The target was 7-cyano-7-deazaguanine synthase from Porphyromonas.

Target sequence: MSKKGIIVVSGGVDSITLLYDKREEIGLALTFRYGSNHESREVPCAEYHCKRLGIEHRVVDLDFVKMMHSSLLEGAEQIPTGEYEEENMRSTVVPFRNGVMLSIACAFAEDRGMDKVFIANHFGDHDIYPDCTAAFIKGMNEAMVQGTYHHVRVEAPYTGLSKTEIVAIGTKLGVDYSHTWSCYKGGEKACGACATCRERQEAFRDNGLVDPIPYL

Starting minibinder sequence: MHKKRSRAFYRRRLRSIYFQLFIGMITEEQYIERSKQLYANNGAEYDEALVKEWAKEFHPEFKELMGQ

Predicted starting complex, target first:
């Protein structure tokens, strides 16, 4: 297979699993940084795996967020309760975040003569924000295909899978999940209490696995 | 103490166990064993007919999702 894909990769479980799953098709991995605390833990994880796989990795700084009226450091004005609060806080920090990331990845793909952008989105029942829906990604895909000479498209291979099923894939592929990070609270150990930590722990437990990152 | 679980809970969990079989992570014997253990761990009788019915639904779904 030719290496015609770019992956949008964080240091999280889903995108690292996808990195290994599609390694033979990936020529460039992009990690986006906008100044949040958890990036200090996630970026090294992405770098580790890209180095291990021999995949070129670029970190793209989204410095323009400093020109926006973000309430990330203050907390959200309407902080959602329950298991999805971290995704809501992410969307609050950078409006249209998935659109920004896909647009930049698309530009890199066009520049490199590549024709696809991989994302680890699986579009669960919790698509609260407009830029996190399958409908939105479909629209972005059409814009990207029409707006590039190489007809750059979005590939979301984990659509319809649960996080538990994604962990099963990565376990079979031999992914070292000790080099992944999910917690939004920051610190040396994961808090074990935020929605992201609970979802991750459930995914490992439901596979009969022990989550290899340290928890409080 | 056994928490009473909905039909949706069992379907969701069985789907993920079947996926392990589908991708070759576990054997058919392990799939049957883990499916039975799910019911036992939640204080319910193993429903072999429903498990088999759901497996017939999961297989083509995963085949399409995974491009096989």
């Amino acid at each position: 297979m030719s290496k015609k894909g770019i992956i949008v990769v964080s240091g999280g479980v889903d995108s690292i699993t996808l990195l290994y799953d599609k390694r033979e098709e990936i020529g460039l991995a992009l990690t986006f940084r906008y100044g949040s605390n958890h990036e200090s833990r996630e970026v090294p994880c992405a770098e580790y795996h890209c180095k291990r796989l021999g995949i070129e990795h670029r970190v793209v700084d989204l410095d323009f967020v400093k020109m926006m009226h973000s309430s990330l450091l203050e907390g959200a004005e309407q902080i959602p309760t329950g298991e999805y609060e971290e995704e809501n806080m992410r969307s609050t920090v950078v409006p249209f975040r998935n659109g920004v990331m896909l647009s930049i990845a698309c530009a890199f793909a066009e520049d490199r003569g590549m024709d696809k952008v991989f994302i680890a989105n699986h579009f669960g029942d919790h698509d609260i924000y407009p830029d996190c829906t399958a409908a939105f990604i479909k629209g972005m895909n059409e814009a990207m295909v029409q707006g590039t000479y190489h007809h750059v498209r979005v590939e979301a291979p984990y659509t319809g899978l649960s996080k538990t099923e994604i962990v099963a894939i990565g376990t079979k592929l031999g992914v070292d999940y000790s080099h992944t990070w999910s917690c939004y609270k920051g610190g040396e150990k994961a808090c074990g209490a935020c929605a992201t930590c609970r979802e991750r722990q459930e995914a490992f437990r439901d596979n009969g696995l022990v989550d290899p990152i340290p928890y409080l | 103490m056994h928490k009473k679980r909905s039909r949706a809970f069992y379907r969701r969990r069985l789907r993920s166990i079947y996926f392990q079989l589908f991708i070759g992570m576990i054997t058919e014997e392990q799939y049957i064993e883990r499916s039975k253990q799910l019911y036992a761990n939640n204080g319910a009788e193993y429903d072999e007919a429903l498990v088999k019915e759901w497996a017939k639904e999961f297989h083509p779904e995963f085949k399409e999702l995974m491009g096989q």

All structures, and all judgments of whether a mutation raised, lowered or preserved binding, were computed rather than measured.

## Variant 1: Ile23Phe

With Ile23Phe, predicted binding was greatly weakened relative to the template, meaning the best design so far (here, the starting one). Ile23, on the binder's first helix, had rested against target Ala168, Ile169 and Lys172, its backbone hydrogen bonding to that lysine. The variant could not be placed reliably on the target. Phenylalanine is also hydrophobic, so its larger, flat ring may have been the wrong shape.

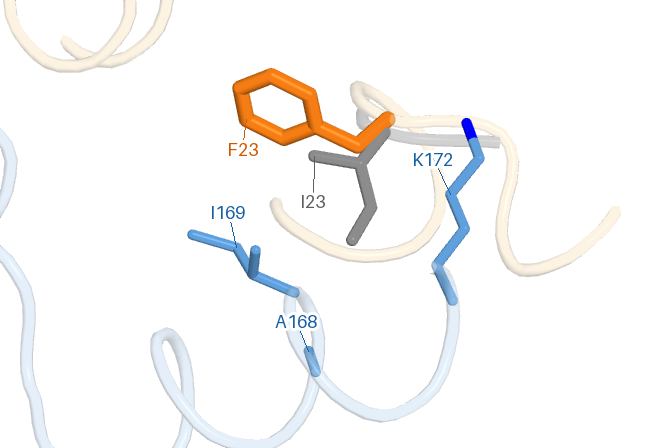
Ile23Phe overlaid on the template's pose, with the old side chain in gray, the new one in orange, and target Ala168, Ile169 and Lys172 in blue. Here and below, any dashes link polar atoms that lie close in one sampled model; the text goes by what most predictions agree on, which may be fewer bonds.

## Variant 2: Arg15Tyr

Arg15Tyr was predicted to make a far poorer binder than the template. The binder's Arg15 had formed a salt bridge with target Glu165 and a hydrogen bond to the backbone of target Gly160. Tyrosine offers no positive charge to pair with glutamate, which may explain why no convincing complex emerged.

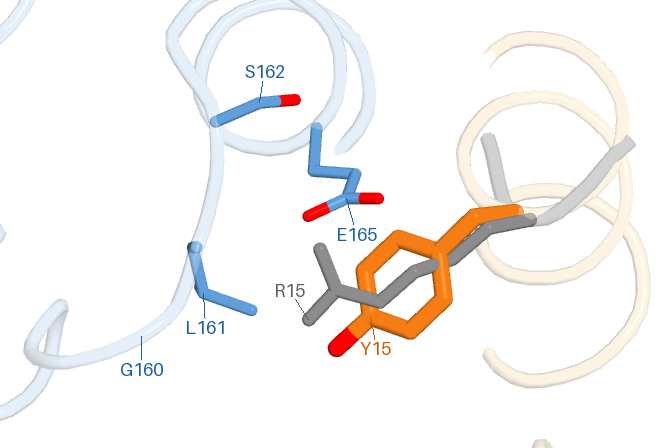
Arg15Tyr overlaid on the template's pose, near target Gly160, Leu161, Ser162 and Glu165.

## Variant 3: Arg15Tyr+Gly24Tyr

Once Arg15Tyr+Gly24Tyr was made, modelled recognition of the target deteriorated sharply. Gly24, in a binder loop, had only grazed target Lys172, and the variant's placement was uncertain. Since Arg15Tyr was already damaging alone, this showed only that the added tyrosine did not rescue it.

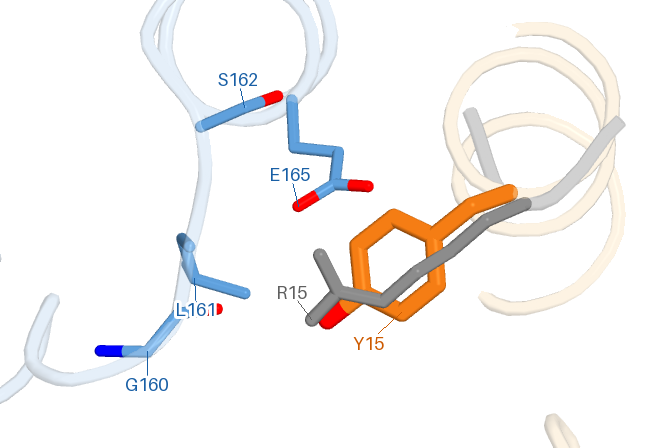
Arg15Tyr from the double mutant, overlaid on the template's pose near target Gly160 and Glu165.

## Variant 4: Arg13Glu+Phe19His

The computed effect of Arg13Glu+Phe19His, judged against the template, was a large reduction in binding. The binder's Arg13 had paired with target Asp206, while its Phe19 lay against target Leu161, Glu165, Ala168 and Ile169. No dependable bound structure resulted. Glutamate could repel Asp206, and polar histidine could suit the largely nonpolar patch poorly, but their effects could not be separated.

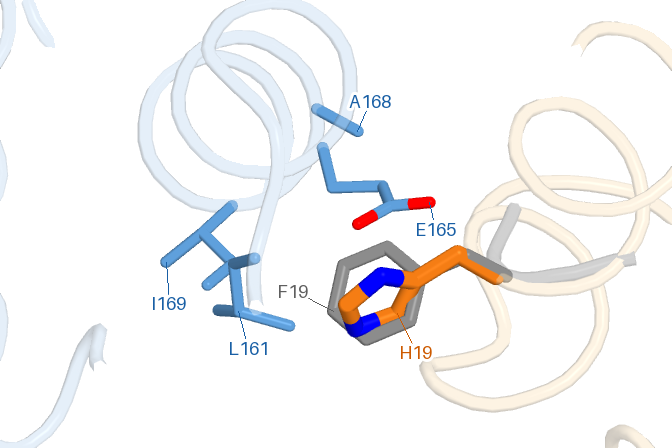
Phe19His overlaid on the template's pose, among target Leu161, Glu165, Ala168 and Ile169.

## Variant 5: Ile23Glu

Ile23Glu left predicted binding much weaker than the template's. The binder lost its well-defined position, plausibly because a charged carboxylate would have to shed water to take isoleucine's place against target Ala168 and Ile169. Any attraction to nearby target Lys172 apparently did not compensate.

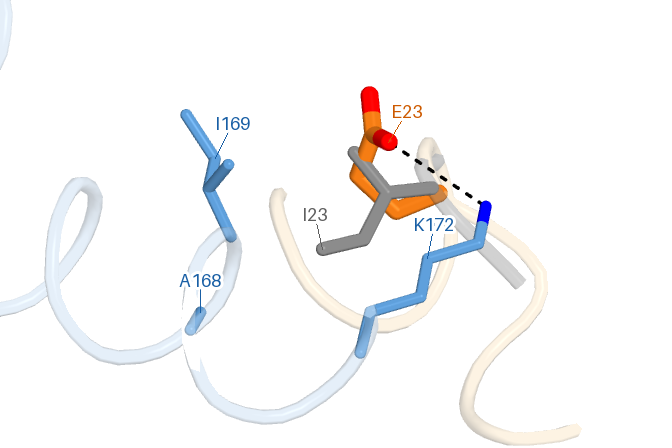
Ile23Glu beside target Ala168, Ile169 and Lys172.

## Variant 6: Arg15Lys+Phe19Lys

A binder carrying Arg15Lys+Phe19Lys was expected to be far poorer than the template. Its contacts could not be assigned with confidence. Lys15 kept the charge that had paired with target Glu165, though with less reach, while Lys19 put a charge where a ring had covered target Leu161 and Ile169. The latter was chemically more drastic, but neither was tested alone.

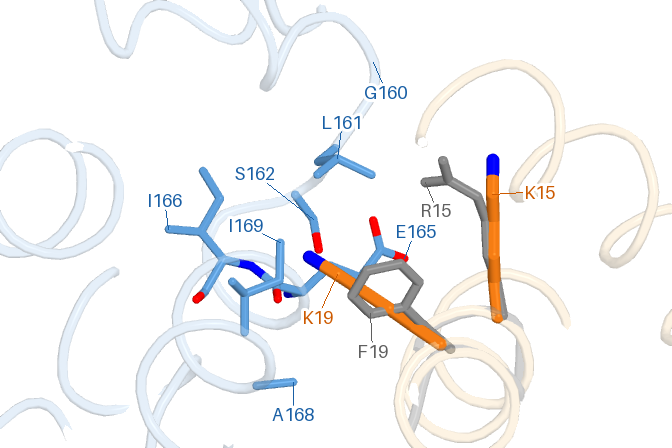
Arg15Lys+Phe19Lys overlaid on the template's pose, near target Gly160, Leu161, Glu165 and Ile169.

## Variant 7: Arg12Tyr+Met66Phe

When Arg12Tyr+Met66Phe was introduced, predicted recognition deteriorated severely. The binder's Arg12 had formed salt bridges with target Glu202 and Asp206, whereas Met66, on its third helix, had merely brushed target Leu161 and Ile169. The variant found no clear binding arrangement. Lost charge pairing was a plausible cause, though the bulkier residue 66 could have contributed.

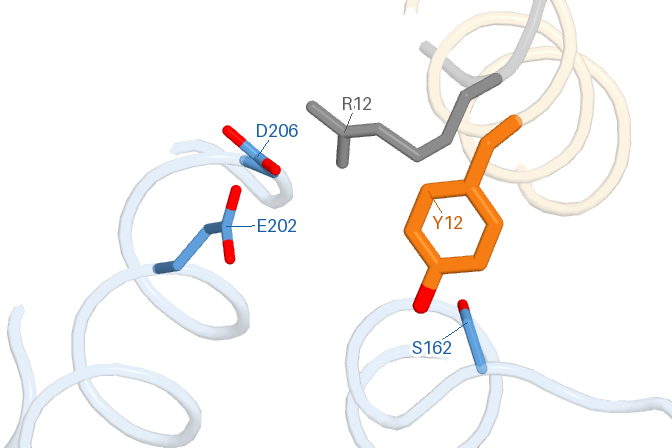
Arg12Tyr near target Ser162, Glu202 and Asp206.

## Variant 8: Arg13Tyr

Judged against the template, the predicted effect of Arg13Tyr was a steep reduction in binding. The binder's arginine had both leaned on target Asp206 and formed a salt bridge with it, and with tyrosine the complex became uncertain. This suggested that bulk and hydrogen bonding ability could not replace positive charge here.

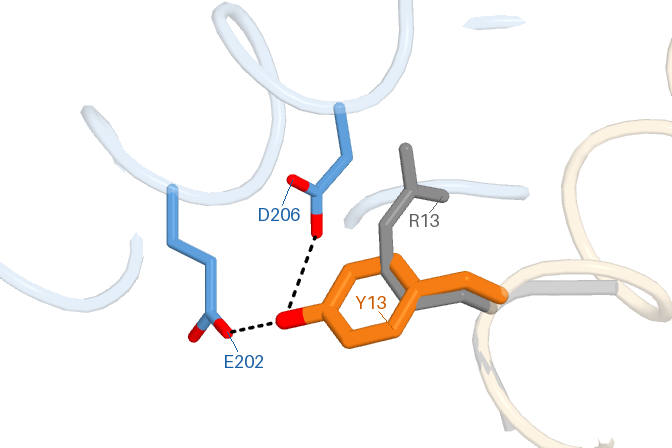
Arg13Tyr beside target Glu202 and Asp206.

## Variant 9: Phe19Tyr

With Phe19Tyr, computed binding weakened greatly relative to the template. Only a hydroxyl was added to the binder's ring, yet no trustworthy placement remained. Burying that polar group near target Leu161 and Ile169 may have been costly without a good hydrogen bond partner.

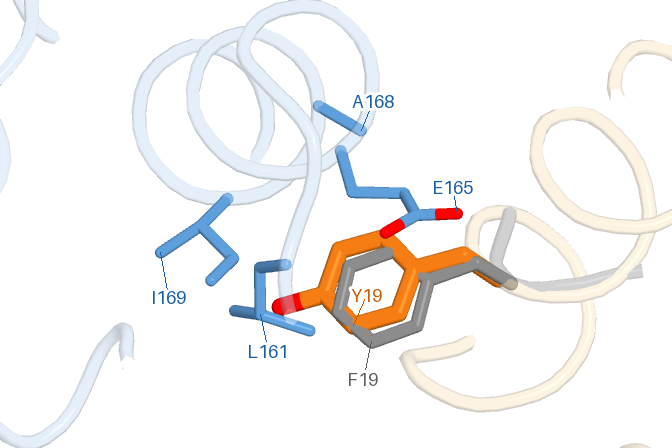
Phe19Tyr overlaid on the template's pose, among target Leu161, Glu165, Ala168 and Ile169.

## Variant 10: Arg13Lys

Arg13Lys was predicted to make a far better binder than the template. The binder's Lys13 kept arginine's packing and salt bridge with target Asp206 and also paired with target Glu202. Its compact charged tip may have fitted between these acids better than arginine's broad one. This variant became the template.

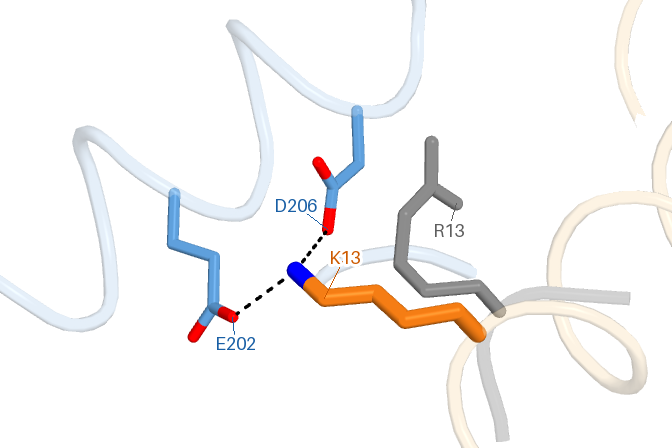
Arg13Lys beside target Glu202 and Asp206.

## Variant 11: Arg34Lys+Phe62Asn

Once Arg34Lys+Phe62Asn was added to the new template, modelled recognition deteriorated badly. Arg34, on the binder's second helix, had hardly reached target Asn207, while Phe62, on its third, had pressed against target Leu161 and Glu165. The variant's binding mode was unresolved. Losing the ring seemed the likelier cause, but neither mutation was isolated.

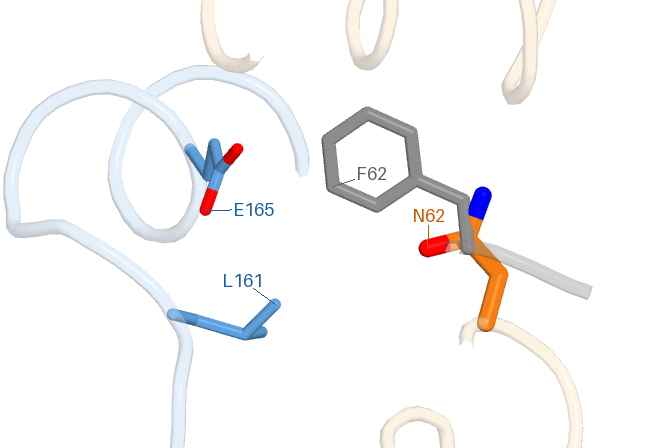
Phe62Asn near target Leu161 and Glu165.

## Variant 12: Arg15Pro

The expected effect of Arg15Pro was a large reduction in binding compared with the template. The side chain that had linked target Gly160 and Glu165 was gone, and no reliable complex was obtained. Proline lacks a backbone amide hydrogen, so it may also have distorted the binder's first helix.

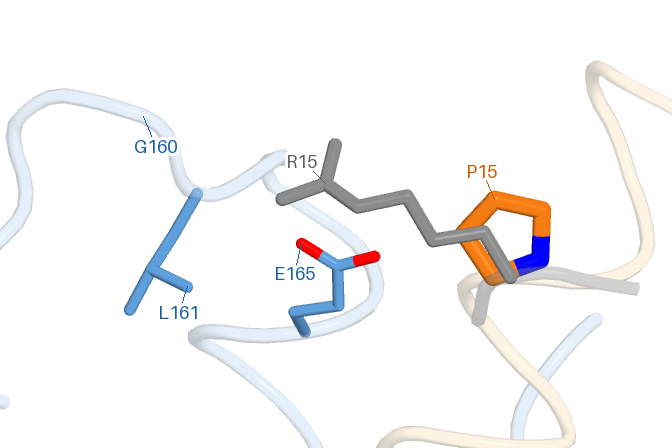
Arg15Pro overlaid on the template's pose, near target Gly160, Leu161 and Glu165.

## Variant 13: Gln20Met+Met25Leu

With Gln20Met+Met25Leu, predicted binding improved relative to the template. The binder's Gln20 had hydrogen bonded to target Asn207 and the backbone of Asp206, whereas Met20 simply lay against Asn207. In the binder's loop, Leu25 kept methionine's contacts with target Ala168 and Thr171 and added Lys172. Elsewhere, binder Ser16 gained packing against target Glu165, and binder Phe19 lost it against target Ala168.

Exposed hydrogen bonds compete with water, so trading them for nonpolar contact may have helped, though neither mutation could be credited alone. Both joined Arg13Lys in the template.

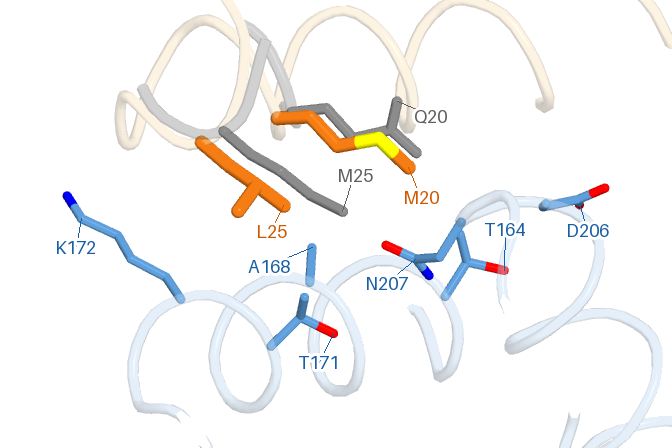
Gln20Met+Met25Leu near target Ala168, Thr171, Lys172, Asp206 and Asn207.

## Variant 14: Leu65Ser

Leu65Ser was expected to give a poorer binder than the template. Leu65, on the binder's third helix, had sat against target Gly160, while serine made no lasting contact. It was probably too short to reach that target loop.

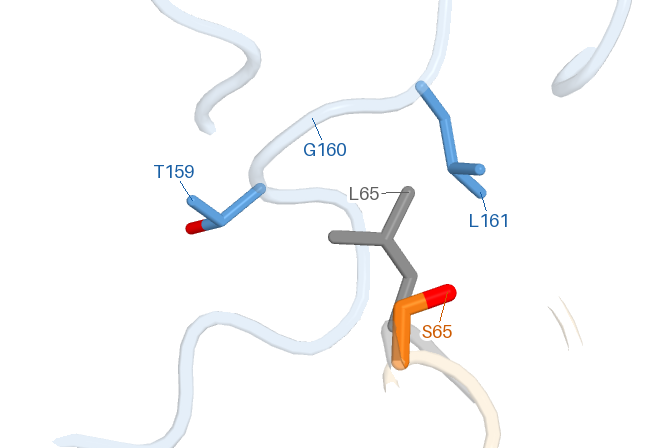
Leu65Ser near target Thr159, Gly160 and Leu161.

## Variant 15: Ser16Lys+Phe19Lys

When Ser16Lys+Phe19Lys was made, computed recognition fell far below the template's. The binder's Ser16 had nestled against target Thr164 and Glu165, hydrogen bonding to Ser162 and Glu165. The variant could not be positioned with confidence. Lys16 may have crowded that space, and Lys19 again replaced the ring covering target Leu161 and Ile169, so either could have been responsible.

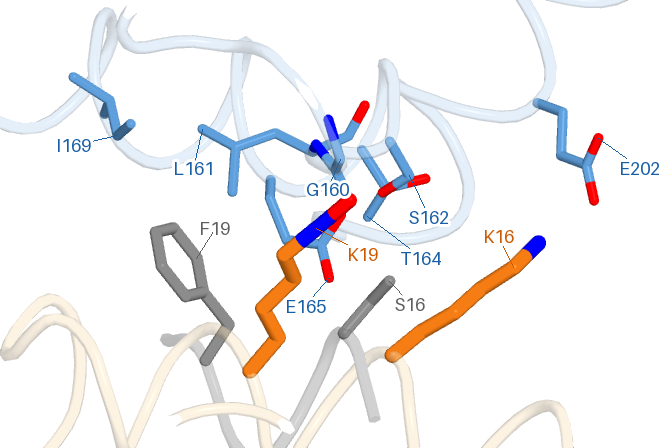
Ser16Lys+Phe19Lys near target Leu161, Ser162, Thr164, Glu165 and Ile169.

## Variant 16: Phe19Tyr+Phe62His

Against the template, the predicted effect of Phe19Tyr+Phe62His was a large reduction in binding. The binder's Tyr19 still touched target Leu161, Glu165 and Ile169, but its His62 lost phenylalanine's hold on target Leu161 and Glu165, and its Leu65 no longer met target Gly160. The third helix thus appeared to loosen, although Phe19Tyr alone had been very harmful in an earlier template.

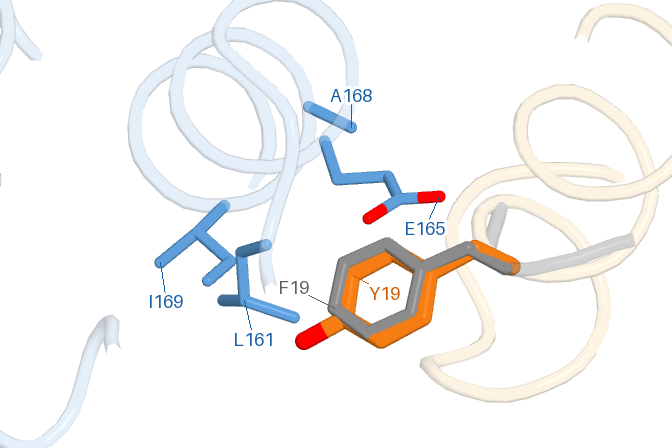
Phe19Tyr from the double mutant, among target Leu161, Glu165, Ala168 and Ile169.

## Variant 17: Leu65Phe

Leu65Phe weakened modelled binding relative to the template. The binder's Phe65 kept the contact with target Gly160 and also reached target Leu161, so the contacts did not explain the decline.

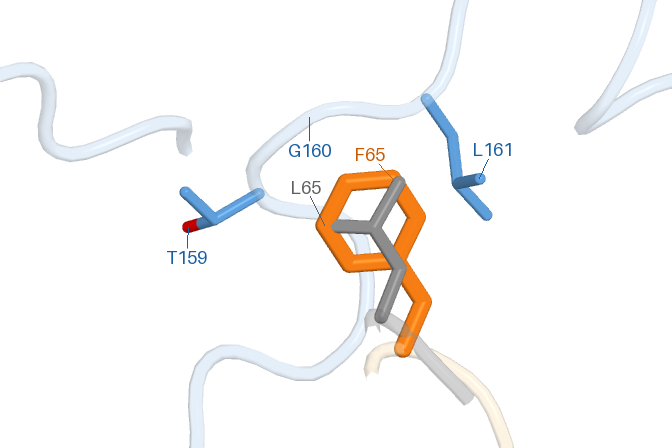
Leu65Phe near target Thr159, Gly160 and Leu161.

## Variant 18: Glu57Ile

A binder carrying Glu57Ile was predicted to be about on par with the template. Neither side chain at this position on the binder's third helix made consistent contact with the target, which fitted the neutral result. The mutation was not kept.

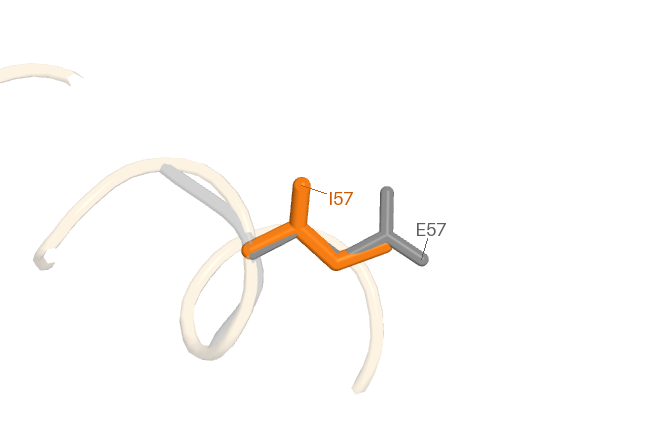
Glu57Ile, with no target residue close enough to be drawn.

## The best design and what the predictions favored

The best design carried Arg13Lys+Gln20Met+Met25Leu. It was predicted to bind far better than the starting design, with a confidently modelled interface.

Its sequence was: MHKKRSRAFYRRKLRSIYFMLFIGLITEEQYIERSKQLYANNGAEYDEALVKEWAKEFHPEFKELMGQ

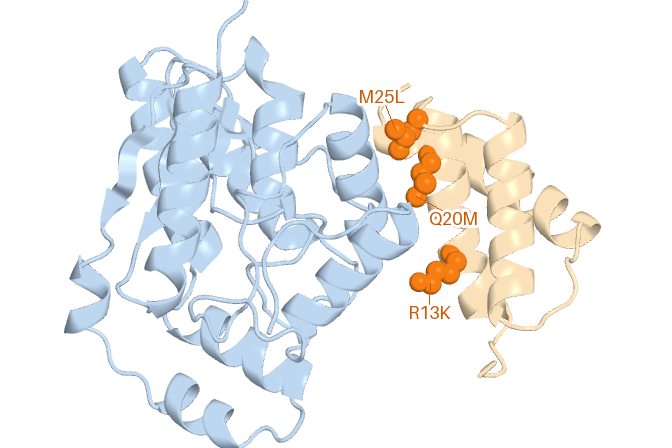
The whole final complex, with the target in pale blue, the binder in pale orange and the side chains that differ from the start as orange spheres.

The predictions favored positive charge facing the target's acidic residues. Binder Arg12 paired with target Glu202, binder Arg15 with target Glu165, and binder Lys13, which clearly outperformed arginine, with target Glu202 and Asp206. Among them sat the binder's small, hydrogen bonding Ser16, although neither it nor Arg12 was changed alone.

They also favored nonpolar side chains of particular shapes. The binder's Phe19 and Phe62 covered target Leu161 and Glu165, its branched Ile23 met target Ala168 and Ile169, and its medium-sized Leu65 lay over target Gly160. Binder Met20 and Leu25 were favored as a pair, beside target Asn207 and Lys172 respectively.

The changes to avoid in the binder, by these predictions, were removing the positive charge at 13 or 15, putting proline at 15, adding even a hydroxyl to Phe19, placing a ring or an acid at 23, and replacing Leu65 with something much smaller or aromatic. Polar residues at 62 and lysine at 16 also looked unfavorable, though they were seen only alongside other mutations.